The site on this bacterial phytanoyl-CoA dioxygenase family protein posed a problem of mixed chemistry. Aromatic and aliphatic side chains, many on loops, lay among charged residues and exposed backbone, and covering any polar group meant stripping away its water. All structures and binding outcomes described here came from computation rather than measurement.

Target sequence: MPYQEEQSVEPTSIREGKPFSKTHTNEIVRNFKRDGFVLIPGVLKLDEIEAVRAKVDELFEPPRLAKLTQSGHKGSNAFIIWHLNELDRIFCDMLVREPIYSLMEAIFGPGFQQCGNQVLRNGRDQSIDLWHVDNALWFPLPEDVPRHDPRIEMPIFWLTVQIALSDIGTIDHGPSQYVPVSHYSGRQPPKTGTPEFEGRGPVSILCKAGDIYLHNSQCWHRGTPNRSGKLRYLLQQQYGQAWAFRRYNAYINQKMPEHLLEGASQLLLDVLGSFRFNPEDWYR

Starting minibinder: MLEIVKNYVKSLVEYAKSSNGEIAIYAFRYFIYHLKNKLDFSDEVIQELIDFFEELMGDDDIFDF

Modelled complex:
């Protein structure tokens, strides 16, 4: 890259986007609450995908990656880079890209914020293919109770938005997998075999660059091996209740660099951790 | 229905005792918010659940609603 830098701080290549209609939003939220995950096609445009991938490739260049790991940029390695907000404004702007933001508002209600982010650029044999839930079980069940009672809608404390930056169109591309309805199981997935819940086994998320999908933290999920011969790019950003943020968000323990916040909307500032829905003020 | 929800409250208490009591308090506050505002649970039931949670945690003054 030539030393000659951009001459000004301009808005990133992330489009503002538009919320879905109320009816479409409600359908997506209903399906998400039912299944524990939902696929939403065609959110990002090609120019946004190209811009994000270019930044991702820059971050994974060996000199840059070595600096990140030497500076203690926790958990970053050859195919995963964590804590993206401080690395480029493009990752901050994605947090409020519509319809993502409006979907989070519809799912969480007041008091949510970003809880983390990371990006994966998977080559061959680079995957997280163990079945898991994110974090602990919030509402574990005793052995003799097979699932949460369907008459009581369970709250959603934490979810991940997955943003496909490459085509993931076949099993060989290393798609994410989810076990439908397993977020109601009150259980960790089995450690061996292929998990099933209420007679349903894993579903692979086949998608195109620019599609997004959501998963509830309590839904059984994994990544799968990439055997396609092409790099797989997946941007992940987590949202949750503000109190969950305090345990898992790097920004509780450090400030964002001020130059990355220049021109930020109030919406972006709120999502990044302004604590407008502080737990002590929750019921105002 | 109340017994089902009380069992969920017990789960949050068990989580608190196994990991982090502070986060369990916030999780319970949100659960109460969810029951009241999204599921229309009565104030009487909500107060009973608050009392139950406080009893299980062993602390009489952990909530300010």

The binder met the target with two helices. The first lay along target residues A136 to P140 and H148 to M154, while the second reached P155, F157, Q241 and W243. The binder had 65 residues, so all higher numbers belong to the target. Each candidate was made from the best design so far, the incumbent, and compared with it.

## Candidate 1: two tyrosines

Y8→M/Y15→F altered the first helix. Y8 had touched target F139, H148, I152 and M154 and hydrogen-bonded to the D149 backbone, while Y15 had rested on A136 and W138.

The candidate was predicted to bind more tightly and became the incumbent. M8 kept F139, I152 and M154 but gave up H148 and the hydrogen bond, and F15 added P140. Less polar side chains may have suited these greasy loops, although neither substitution was tested alone.

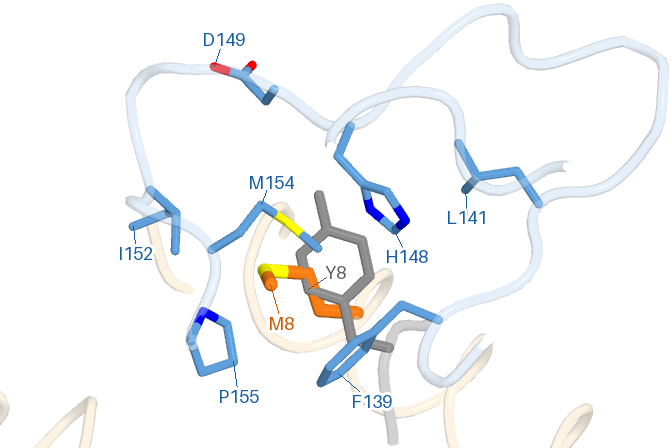
Y8→M near target F139, I152 and M154, with the old side chain gray, the new one orange and target residues blue. Only one of the repeated predictions is pictured each time, with dashes for its possible hydrogen bonds; some don't hold up in repeat predictions, and the text doesn't count them.

## Candidate 2: positions 11 and 15

In S11→H/F15→W, the serine had contacted target F139 and P140 and hydrogen-bonded to the P140 backbone. The phenylalanine had covered A136, W138 and P140.

Predicted binding was greatly diminished, and the incumbent stayed. Neither new side chain could be placed reliably, so contacts offered no explanation.

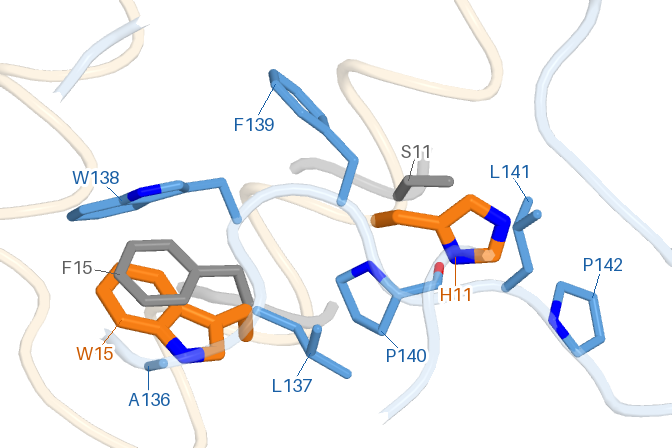
S11→H/F15→W beside the target loop from A136 to P142.

## Candidate 3: positions 20 and 39

N20→D/L39→H changed a loop asparagine with no lasting target contact and a second-helix leucine that only grazed target I152 and E153.

The pair was predicted to improve binding and was carried forward. H39 settled against I152, and D20 brushed R247. Closer packing or charge attraction could have helped, despite the loss of a hydrogen bond from binder K38 to the target I107 backbone.

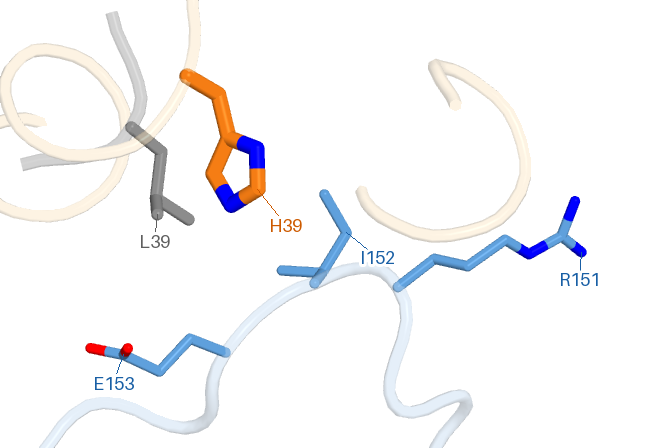
L39→H with target R151, I152 and E153.

## Candidate 4: positions 11 and 14

S11→G/E14→K replaced two first-helix residues that lay against target P140, including the serine bonded to its backbone.

Predicted binding was essentially unchanged, and neither substitution was kept. G11 lost the hydrogen bond and only skimmed the loop, while K14 still met P140. The serine's bond was apparently dispensable, though a new one between binder Y30 and target Q241 may have compensated.

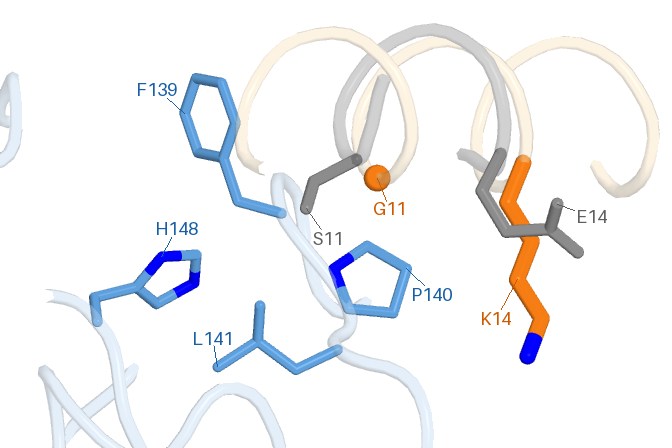
S11→G/E14→K with target F139, P140, L141 and H148.

## Candidate 5: positions 27 and 29

On the second helix, A27→E/R29→Y replaced an alanine nestled against target F157 and W243 and an arginine without a consistent partner.

This candidate was predicted to bind more weakly and was dropped. E27 formed a salt bridge with R247 and a hydrogen bond to Y248, Y29 found no partner, and binder Y30 lost its bond to the F108 backbone. Desolvating a carboxylate between aromatic rings may have cost more than the new bonds repaid.

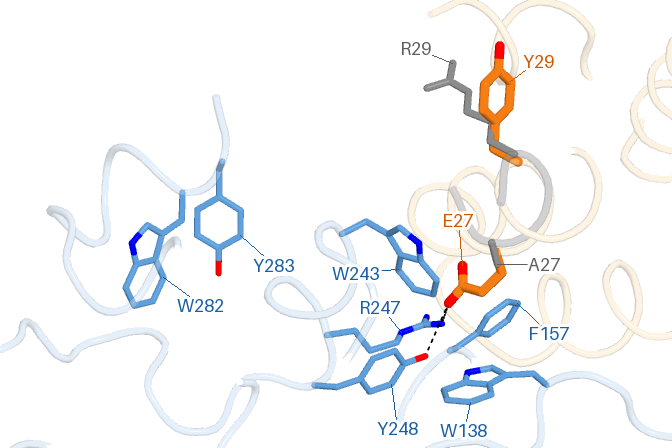
A27→E/R29→Y with target F157, W243, R247 and Y248.

## Candidate 6: positions 8, 14 and 20

M8→A/E14→D/D20→G shortened three side chains. M8 had reached target F139, I152 and M154, E14 had leaned on P140, and D20 had lightly touched R247.

Together they were predicted to impair binding severely, so the incumbent stood. A8 retained only a glancing contact with F139, and D14 scarcely reached P140. Lost hydrophobic packing at position 8 was a plausible cause, though not an isolated one.

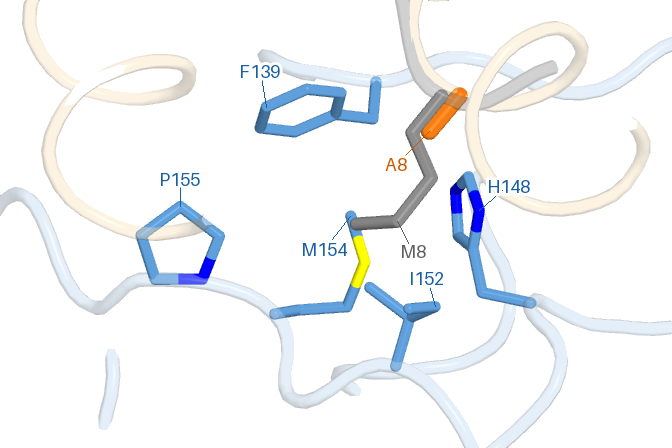
M8→A with target F139, I152 and M154.

## Candidate 7: positions 11 and 33

S11→R/Y33→M exchanged the serine at target P140 and a second-helix tyrosine that skimmed G109 and P110.

Weaker binding was predicted, and both were discarded. R11 extended to P142 without the backbone hydrogen bond, M33 made no stable contact, and binder F15 lost P140. Since glycine had been tolerated at position 11, bulk seemed a likelier problem than the missing bond.

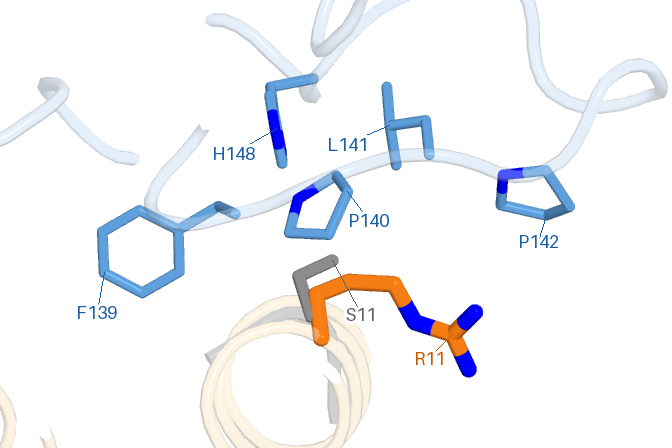
S11→R with target F139, P140 and P142.

## Candidate 8: two glutamines

M8→Q/Y30→Q altered both helices. M8 had sat among target F139, I152 and M154, while Y30 had contacted F157 and Q241 and hydrogen-bonded to the F108 backbone.

The design was predicted to bind far more weakly and was set aside. Q8 lost M154, and Q30 kept its packing partners but bonded to Q241 instead of F108. Polar amides probably matched these largely nonpolar patches poorly.

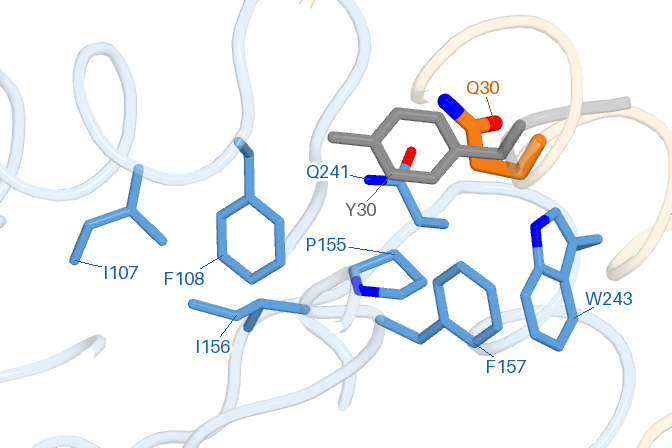
Y30→Q with target F108, F157 and Q241.

## Candidate 9: positions 23, 26 and 65

I23→T/Y26→F/F65→Q changed two second-helix residues that lay on target W243, with I23 also meeting R247. The terminal F65 had no regular partner.

Binding was predicted to stay about level, leaving the incumbent in place. T23 kept both contacts, F26 added W282, and Q65 remained free. This region appeared to accept a smaller branched residue at 23 and the loss of the hydroxyl at 26.

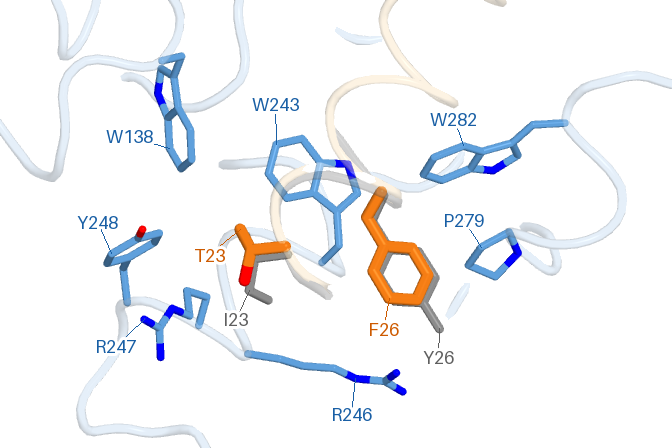
I23→T/Y26→F with target W243, R247 and W282.

## Candidate 10: positions 5, 24 and 30

Before V5→A/A24→G/Y30→F, V5 had touched target I152 and A24 had made no lasting contact. Y30 had lain against F157 and Q241, bonded to the F108 backbone.

The trio was predicted to boost binding and gave the new incumbent. F30 lost the hydrogen bond but added W243. A5 largely withdrew from I152, which binder L35 now contacted. A purely hydrophobic ring may have suited the aromatic patch better, although the other substitutions could have contributed.

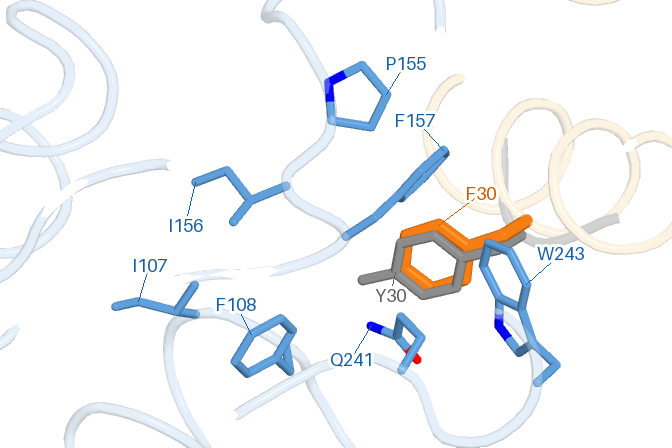
Y30→F with target F108, F157, Q241 and W243.

## Candidate 11: positions 4, 11 and 22

I4→Y/S11→N/E22→Y replaced an isoleucine lying on target D149, R151 and I152, the serine at P140, and a glutamate just within reach of R246.

Predicted binding diminished sharply, and nothing was retained. Y4 hydrogen-bonded to H148 and the D149 backbone, and Y22 rested on R246. However, N11 lacked the serine's bond, binder E14 lost P140 and binder F15 lost A136. The larger residues may have unseated the first helix.

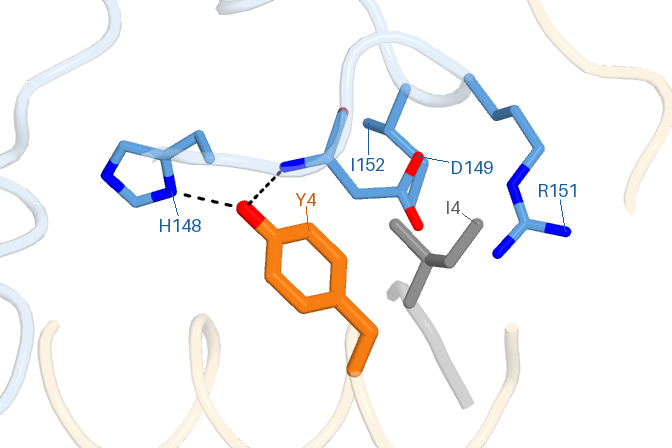
I4→Y with target H148, D149, R151 and I152.

## Candidate 12: adjacent phenylalanines

F30→M/F31→Y altered the middle of the second helix, where F30 had touched target F157, Q241 and W243, and F31 had spanned F139 and P155.

Much weaker binding was predicted, so the phenylalanines stayed. M30 lost Q241, Y31 lost F139, and binder H34 slipped off P155. Methionine may have been a poor stand-in for a flat ring, or the added hydroxyl may have fitted badly in a nonpolar space.

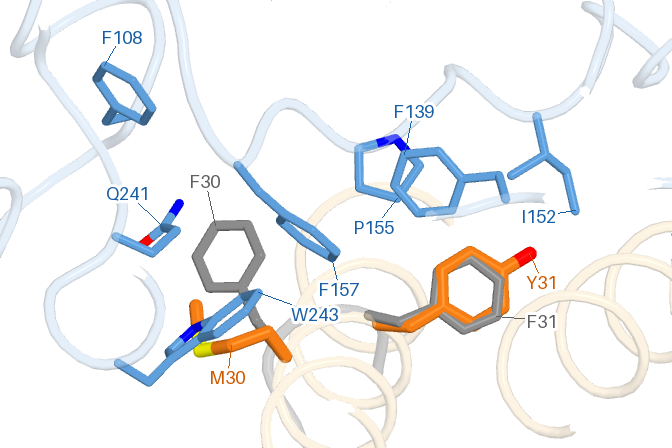
F30→M/F31→Y with target F139, P155, F157 and Q241.

## Candidate 13: positions 19 and 26

S19→N/Y26→E replaced an unengaged serine at the end of the first helix and a tyrosine that lay on target W243 and hydrogen-bonded to R246.

These substitutions were predicted to improve binding, and both were adopted. N19 grazed A136, E26 kept W243 without the hydrogen bond, and binder I23 gained W138. The contacts did not clearly explain the gain. Nearby target arginines might have favored an acid, but no salt bridge appeared.

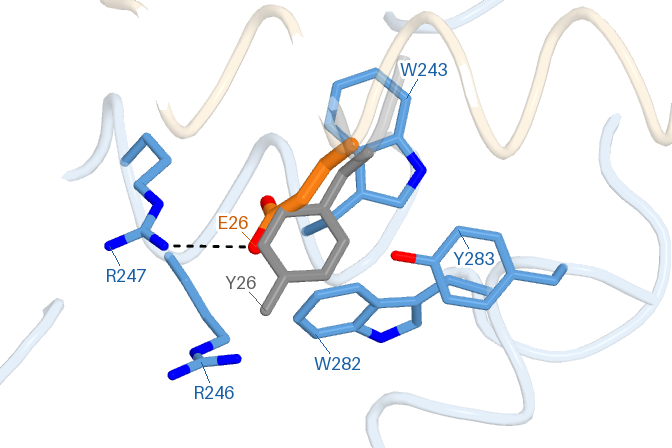
Y26→E with target W243, R246 and R247.

## Candidate 14: positions 12, 23 and 33

In L12→W/I23→Q/Y33→Q, the leucine had touched target F139, the isoleucine W138, W243 and R247, and the tyrosine Y283.

The combination was predicted to impair binding greatly and was abandoned. W12 reached W138, F157 and W243 as well as F139, but Q23 kept only R247 and Q33 left Y283. The indole may have crowded the interface, or the glutamines may have sacrificed useful packing.

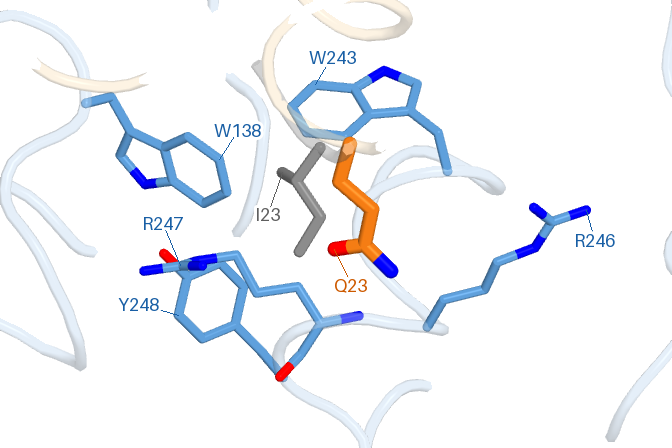
I23→Q with target W138, W243 and R247.

## Candidate 15: positions 11, 23 and 27

S11→R/I23→Q/A27→N changed the serine at target P140, the isoleucine on W138, W243 and R247, and the alanine against F157 and W243.

The candidate was predicted to bind much more weakly, and the incumbent held. R11 spread along F139 to P142 without the backbone bond, Q23 lost W138 while hydrogen-bonding to R247, and N27 added W138. As with earlier variants at these positions, extra bulk and polar groups beside aromatic rings were likely liabilities.

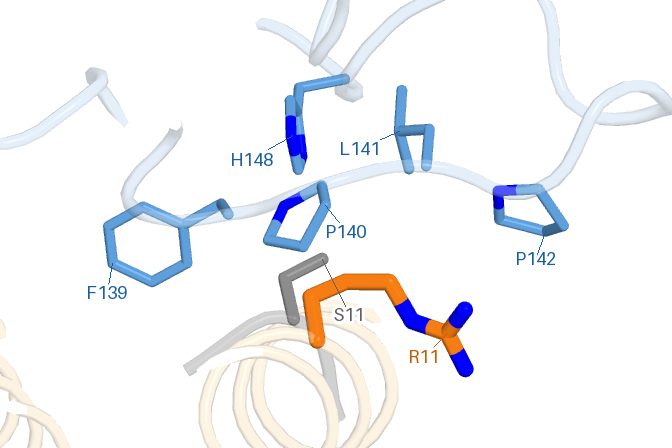
S11→R with target F139, P140, L141 and P142.

## What the predictions favored

Candidate 13 was the best design overall and was predicted to bind far more tightly than the start. It carried V5→A/Y8→M/Y15→F/S19→N/N20→D/A24→G/Y26→E/Y30→F/L39→H.

Final sequence: MLEIAKNMVKSLVEFAKSNDGEIGIEAFRFFIYHLKNKHDFSDEVIQELIDFFEELMGDDDIFDF

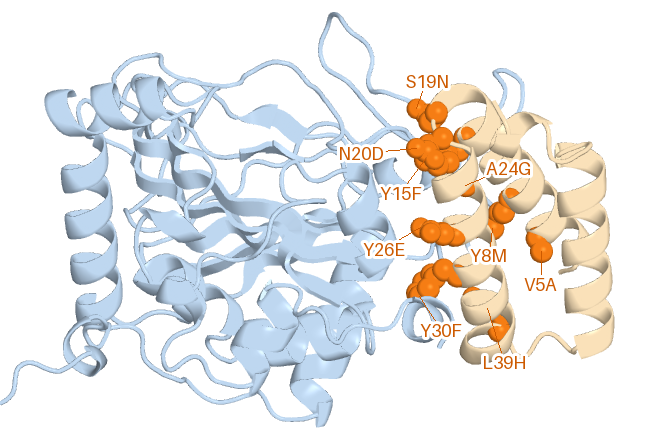
The final complex, with the target pale blue, the binder pale orange and side chains that differ from the start as orange spheres.

Because substitutions always came in groups, preferences at single positions remained inferences. On the binder's first helix, the predictions favored a long nonpolar side chain at 8 against target F139, I152 and M154, phenylalanine at 15 on A136 and W138, and aliphatic residues at 4 and 12. On the second, they favored phenylalanines at 30 and 31, alanine at 27 against F157 and W243, and a branched residue at 23. Binder H34 and H39 hydrogen-bonded to the target E153 backbone, and acids were accepted at 20 and 26, near the target's arginines.

The predictions argued against enlarging the small residues at 11 and 27, introducing bigger aromatics at 4, 12 or 15, and placing glutamine at 8, 23 or 30. Above all, they favored close-fitting nonpolar side chains on the target's hydrophobic patches over extra hydrogen bonds made at the expense of that fit.